# Reading an Acidic Patch: An Antibody Fv Against a Carrier Domain

The target is a carrier domain-containing protein from Actinomycetes; carrier domains are small helical proteins that ferry tethered intermediates between enzymes. The binder is an antibody Fv, a paired VH and VL.

Target sequence: MDRTIHAQVLDIVREALRLDDFDPAWDFFDLGADSLTVVRIVELVRDRCGADVWITDAFDAPDVDAFAELAATRGPAADGNSAPAPVDAP

Starting design, VH and VL: VH: QVQLQESGPGLVAPSQSLSITCTVSGFSLTSHRVNWVRQPPGKGLEWLGMITAGGRASYNSALKSRLSISKDNSKSQVFLKMNSLHTDDTARYYCARDQSMSLAYWGQGTTLTVSS VL: DIVLTQSPASLSASVGETVTITCRASGNLDFMVAWYQQKQGKSPQLLVYSASILADGVPSRFSGSGSGTQYSLKINSLQPEDFGSYYCQHAEGYIATFGGGTKLEIK

Structure prediction before any mutation:
């Protein structure tokens, strides 16, 4: 369990959407996000968590939990040697 | 492989309602968004709306009062309904899968003619 | 609502020429632009997404560029199979819109 990055992403989403609480099984737009807010969320996740995620990852995620799990798998290595790996089209 | 196929009534009288079905395969409707786009004869593409993996629909603001998009995940079907048809609604109707804010996979389209 | 204006509306060119199609927006698109090719009687096909990324299988003679309110599709060394219609598209959240289209005819 990468509680640190996953939990940080959920906190960023809560803050950006101004929610007291939310169900991570809902997608961003079901929670009332617009595209600009999703872009801000991705920027904050990259800046605060060091996760190599892109705005297309957030738009393509089926729900917030899936995006948070993706970010947790793309967090920084222990010494910050992560190379960006863009999400490829299939 | 990803495929989408539209089916509809072909010919409908003005003032009646349209129902078109998009049947998908090669992906799950619980994981991907599906868009509806139409094209009147000899004219350009017009986005109609979309439905999310979670079932929320959004619509072209100019048409919103007449449109309804829904789906049945277990049947792999997306439905477009349009009320109060006009002859201007004559067009080819497409469904397409959204990916990365773009439409990479399209159905072949189905033609609707609205005529007396 | 964002309005997209494509230019030119139609264009005639010879094989081997380089052509450019422009999509101008009423507001900042932040690179959320796609380009589609549609041949007569066929469904649209994605050429470019995210303003400049080629879709799989698209020849490298196609390229997209731009920023802010103006984006372009360039076709280098035009081939006979490139004639047809071209559309730009912007998507923001769950809302999308298309440009009016450009018809490319081969001389």

Residues are numbered sequentially along each chain, not by an antibody scheme. These effects are computed: both the structures and the judgments of the interfaces come from prediction, not from measurement.

The starting design sits over a target surface that mixes acids (Asp27, Asp30, Asp60) with greasy residues (Phe29, Phe59). On VH, Arg33 hydrogen-bonds to the backbone of target Phe59 and forms a salt bridge with target Asp60. VH Arg56 rests against target Asp30, while VH Ser100 hydrogen-bonds to Asp60 and touches Thr56. VH Met101 and VL Met32 both cover target Phe59, and VL Tyr94 lies against target Phe29. One awkward spot is VH Asp98, a negative charge close to the target's own Asp60.

## 1. VH Arg33Met

The first swap is Arg33Met in CDR-H1. It removes the arginine that bonds to the backbone of target Phe59 and pairs with target Asp60. The result is a poorer predicted binder, so the starting design remains the template. The model does not place Met33 reliably, so its new contacts can't be read. A likely reason is that methionine has no positive charge to offer an acidic neighbor.

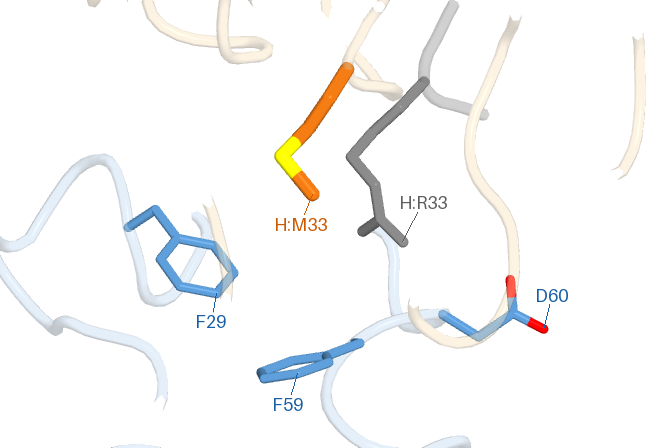
VH Arg33Met in close-up, with the old side chain in gray, the new one in orange and target residues Phe29, Phe59 and Asp60 in blue. In every panel, a dashed line is a polar contact in that particular model; only those that persist from model to model count as bonds in the text.

## 2. VL Asp56Leu

Asp56Leu exchanges an acid for a greasy side chain in CDR-L2. In the template, Asp56 has no steady contact with the target. Even so, the swap is expected to reduce affinity, and the template stays as it was. Leu56 has no dependable predicted position, and the contacts don't explain the loss.

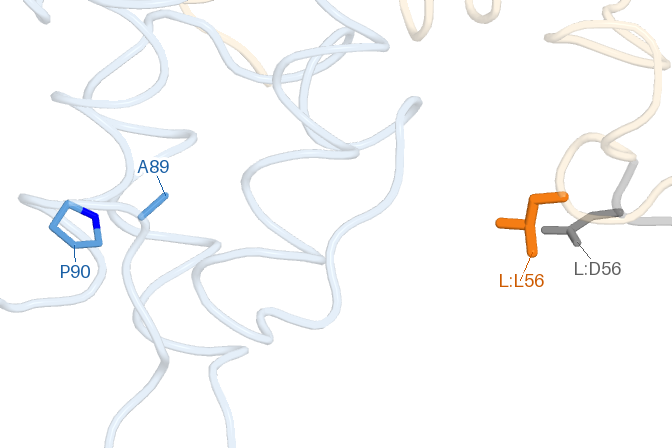
VL Asp56Leu in close-up, with target residues Ala89 and Pro90.

## 3. VL Glu92Tyr and Tyr94His

This design makes two swaps in CDR-L3. Glu92, which only grazes target Ser35, becomes tyrosine, and Tyr94, which lies against target Phe29, becomes histidine. Together they are predicted to be tolerated, with no real change, and the template is kept. His94 now hydrogen-bonds to target Asp27 and Asp30 while still touching Phe29, but Tyr92 finds no steady partner. The pair can't show whether one swap offsets the other.

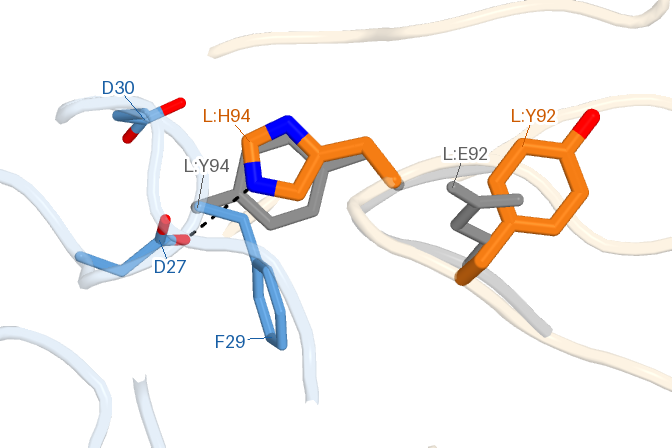
VL Tyr94His and Glu92Tyr in close-up, the old binder laid onto the new pose, with target residues Asp27, Phe29 and Asp30.

## 4. VL Ala96Leu

Ala96Leu enlarges a small residue at the end of CDR-L3, one with no steady target contact. In silico, the design performs about as well as the template, which is retained. Leu96 also makes no steady contact. Elsewhere, VL Asp30 picks up a hydrogen bond to target Ser35, but the overall prediction hardly moves. Extra bulk probably counts for little where it meets no target surface.

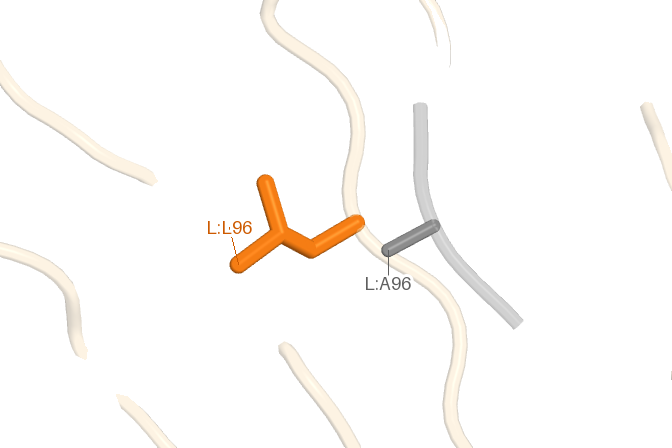
VL Ala96Leu in close-up, with no target residue close enough to be drawn.

## 5. VH Thr52Asn

In CDR-H2, Thr52Asn replaces a short hydroxyl side chain with a longer amide. Thr52 has no steady contact with the target. The swap is predicted to boost binding by a large margin, and the design becomes the new template. Asn52 hydrogen-bonds to target Asp27 and Asp30, and nearby VH Arg56 now also lies against target Trp26. The likely reason is that the longer, polar amide can engage the two acids where threonine did not.

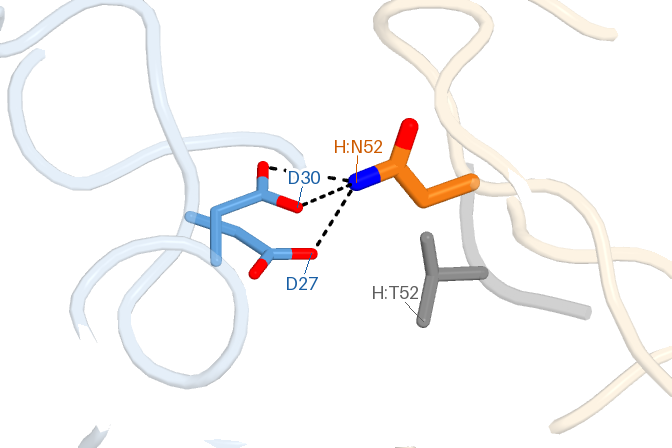
VH Thr52Asn in close-up, with target residues Asp27 and Asp30.

## 6. VL Tyr94His

Tyr94His now appears alone, on a template that carries Asn52. Here Tyr94 hydrogen-bonds to target Asp27 and Asp30 and touches Asp27, Phe29 and Asp30. The histidine design strongly outperforms the template in silico and replaces it. His94 keeps the bond to Asp27 and the contact with Phe29 and Asp30, but loses the bond to Asp30; VL Glu92 settles against target Ser35. This contact list is no richer at position 94, so it doesn't explain so large a gain.

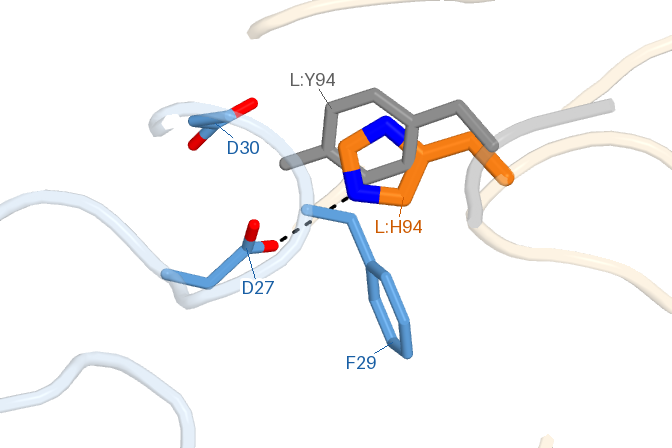
VL Tyr94His in close-up, with target residues Asp27, Phe29 and Asp30.

## 7. VH Ser100Gly

Ser100Gly strips the side chain from a CDR-H3 residue. Ser100 touches target Thr56 and bonds to target Asp60 through both its backbone and its side chain. The swap is predicted to be damaging, and the template is unchanged. Gly100 keeps only the backbone bond to Asp60. VH Arg33 regains a salt bridge with Asp60, but apparently not enough to compensate. Losing the hydroxyl's bond is a plausible cause.

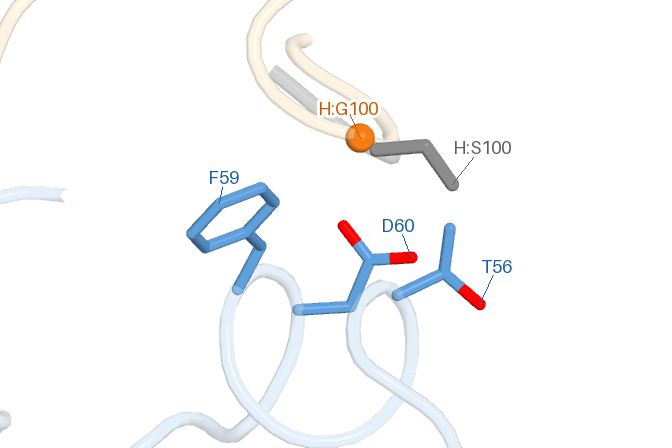
VH Ser100Gly in close-up, with target residues Thr56, Phe59 and Asp60.

## 8. VH Arg33Ile and VL Gly93Ser

Two swaps come together here. VH Arg33, bonded to the backbone of target Phe59, becomes isoleucine, and VL Gly93, which lightly brushes target Phe29 and Ser35, becomes serine. The design is a much poorer predicted binder, and the template holds. Neither new residue has a trustworthy modelled position. Isoleucine cannot hydrogen-bond through its side chain, which may contribute, but the two effects can't be separated.

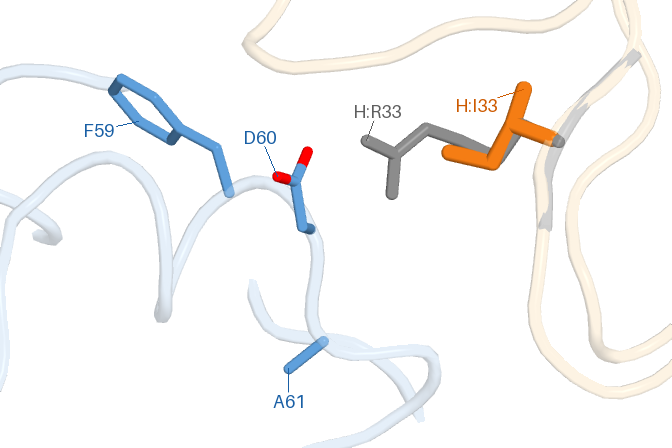
VH Arg33Ile in close-up, the variant laid onto the earlier design's pose, with target residues Phe59, Asp60 and Ala61.

## 9. VH Ala53Lys

Ala53Lys puts a long, charged side chain in place of a methyl group in CDR-H2. Ala53 sits against target Pro62. The swap is predicted to diminish binding severely, so the template carries on unchanged. The model gives no reliable placement for Lys53. A long, charged chain is probably a poor replacement for a small apolar one beside a proline.

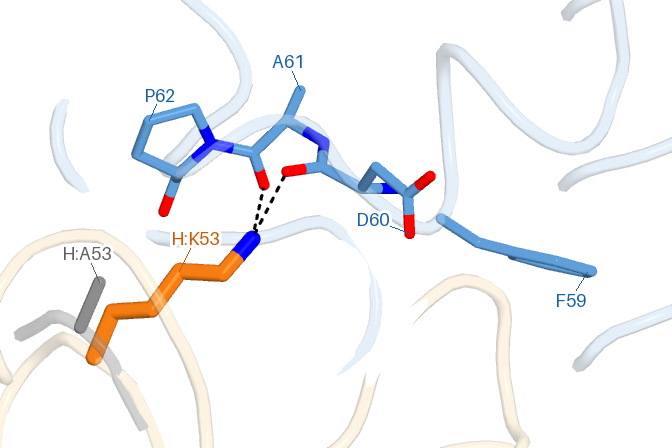
VH Ala53Lys in close-up, with target residues Phe59, Asp60, Ala61 and Pro62.

## 10. VH Arg56Gln

Arg56Gln keeps a polar side chain in CDR-H2 but removes its charge. Arg56 lies against target Trp26 and Asp30 and forms a salt bridge with Asp30. Without it, the design falls far behind the template in predicted binding, and the template stays. Gln56 still touches Asp30 but loses both Trp26 and the salt bridge. Being neutral, glutamine cannot replace that charge pairing, a likely part of the loss.

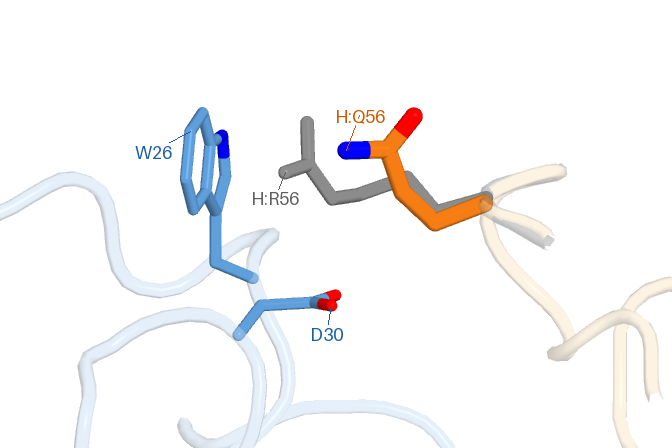
VH Arg56Gln in close-up, with target residues Trp26 and Asp30.

## 11. VL Asp30Glu

Asp30Glu lengthens an acidic side chain in CDR-L1 without changing its charge. Asp30 rests against target Leu36. The swap is predicted to be neutral, and the template is kept. Glu30 makes the same contact with Leu36, as might be expected of such similar side chains.

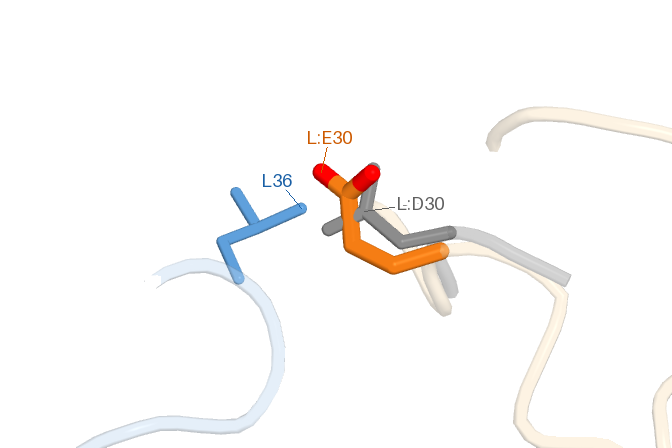
VL Asp30Glu in close-up, with target residue Leu36.

## 12. VH Arg33Met, on the newer template

Arg33Met returns, this time beside Asn52 and His94. Arg33 again hydrogen-bonds to the backbone of target Phe59. The swap is once more expected to reduce affinity, and the template does not change. This time Met33 can be seen, making only slight contact with target Asp27 and Phe59. Methionine lacks arginine's hydrogen-bonding groups, which fits the poorer prediction on both templates.

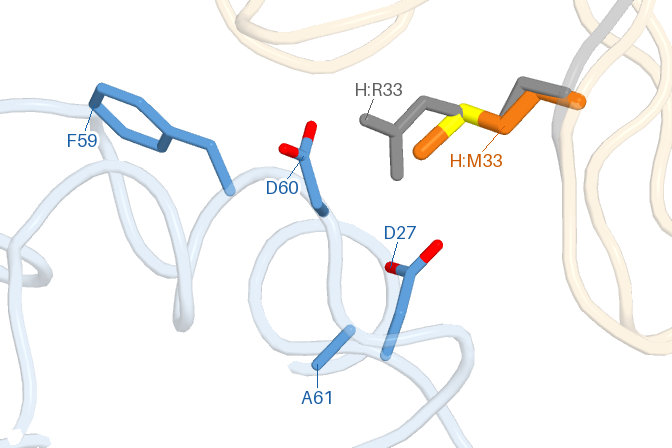
VH Arg33Met in close-up, with target residues Asp27, Phe59, Asp60 and Ala61.

## 13. VH Arg56Tyr and Gln99Ile

This design changes two VH residues. Arg56, with its Asp30 salt bridge and Trp26 contact, becomes tyrosine; Gln99, which makes slight contact with target Asp60, becomes isoleucine. The pair is predicted to be highly damaging, and the template remains. Neither newcomer is placed with confidence. Tyrosine, like glutamine, lacks the positive charge, but the share due to Gln99Ile is unknown.

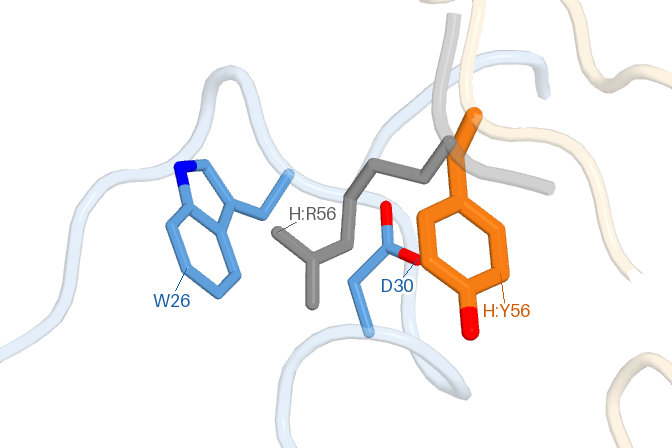
VH Arg56Tyr in close-up, with target residues Trp26 and Asp30.

## 14. VH Ser31Gly and VL Met32Leu

Ser31Gly trims a CDR-H1 residue that lightly touches target Asp60 and Pro62. Met32Leu exchanges one greasy CDR-L1 side chain for another, at a position lying against target Ser35 and Phe59. Together they make a better predicted binder, which becomes the template. Both new residues keep the old contacts. Around them, VL Phe31 gains contact with target Val39 and Phe59, and VL Asp30 bonds to Ser35, while VL Glu92 lets go of Ser35. The added greasy contact may help, but the credit can't be divided between the swaps.

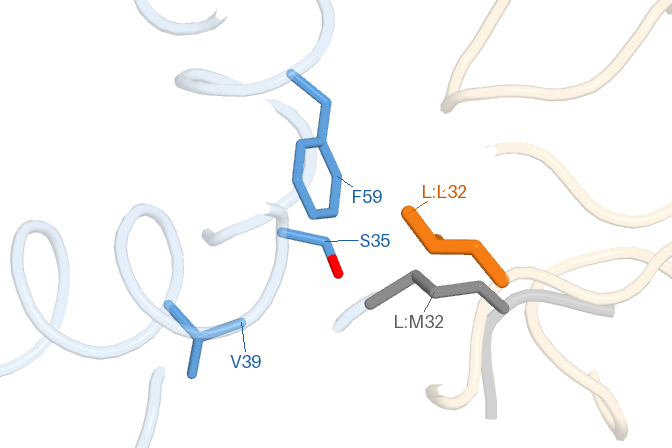
VL Met32Leu in close-up, with target residues Ser35, Val39 and Phe59.

## 15. VL Ser50Tyr

Ser50Tyr places a large aromatic in CDR-L2, where Ser50 just reaches target Val87. Predicted binding is essentially level, so the template stands. Tyr50 covers target Ile55 and Phe59 and hydrogen-bonds to Thr56. VL Glu92 also regains Ser35 and reaches Asp34, but VL Asp30 loses its bond to Ser35 and VL Leu32 its contact there. The gains and losses may roughly cancel.

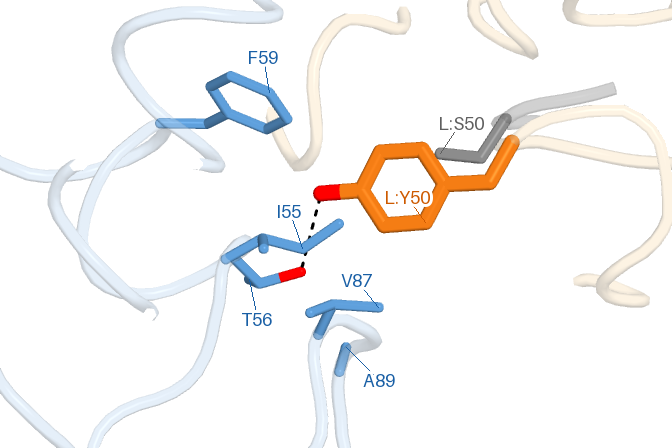
VL Ser50Tyr in close-up, with target residues Ile55, Thr56, Phe59, Val87 and Ala89.

## The best design

The best design is the template from design 14. It carries VH Ser31Gly and Thr52Asn with VL Met32Leu and Tyr94His, and is a far better predicted binder than the starting design.

Final design, VH and VL: VH: QVQLQESGPGLVAPSQSLSITCTVSGFSLTGHRVNWVRQPPGKGLEWLGMINAGGRASYNSALKSRLSISKDNSKSQVFLKMNSLHTDDTARYYCARDQSMSLAYWGQGTTLTVSS VL: DIVLTQSPASLSASVGETVTITCRASGNLDFLVAWYQQKQGKSPQLLVYSASILADGVPSRFSGSGSGTQYSLKINSLQPEDFGSYYCQHAEGHIATFGGGTKLEIK

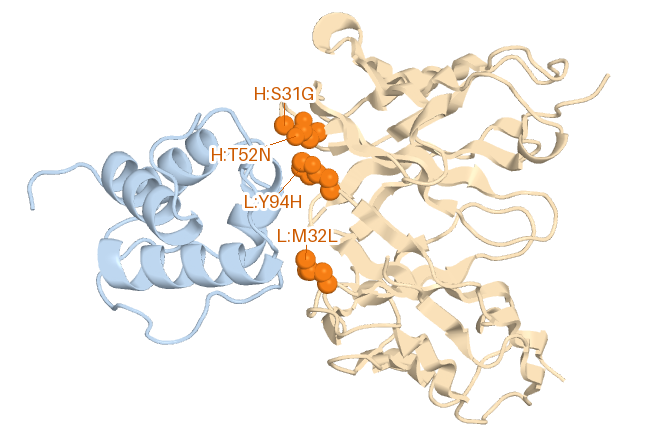
The whole final complex, with the target in pale blue, the binder in pale orange and the side chains that differ from the start as orange spheres.

## What this target wants from a binder

The predictions favor polar or positively charged side chains facing the target's acids. VH position 56 wants arginine, which pairs with Asp30 and covers Trp26; neutral glutamine fares far worse, and tyrosine does too, though only alongside another swap. VH position 52 wants asparagine, which reaches Asp27 and Asp30. VH position 33 wants arginine for its bond to the Phe59 backbone, since methionine disappoints on two templates. VH position 100 wants serine's hydroxyl near Asp60.

VL position 94 favors histidine on the template with Asn52, for reasons the contacts leave open. The greasy residues Phe29 and Phe59 suit apolar partners such as VH Met101 and VL Leu32, though leucine's advantage over methionine was never isolated from Ser31Gly.

The predictions advise against a long charged chain at VH position 53, where small alanine meets Pro62, and against replacing VL Asp56, even though it has no steady contact. VL positions 30, 50 and 96 tolerate the swaps tried, so they offer room for variation but no demonstrated gain. VH Asp98 still sits near the like-charged Asp60, an untested spot worth exploring.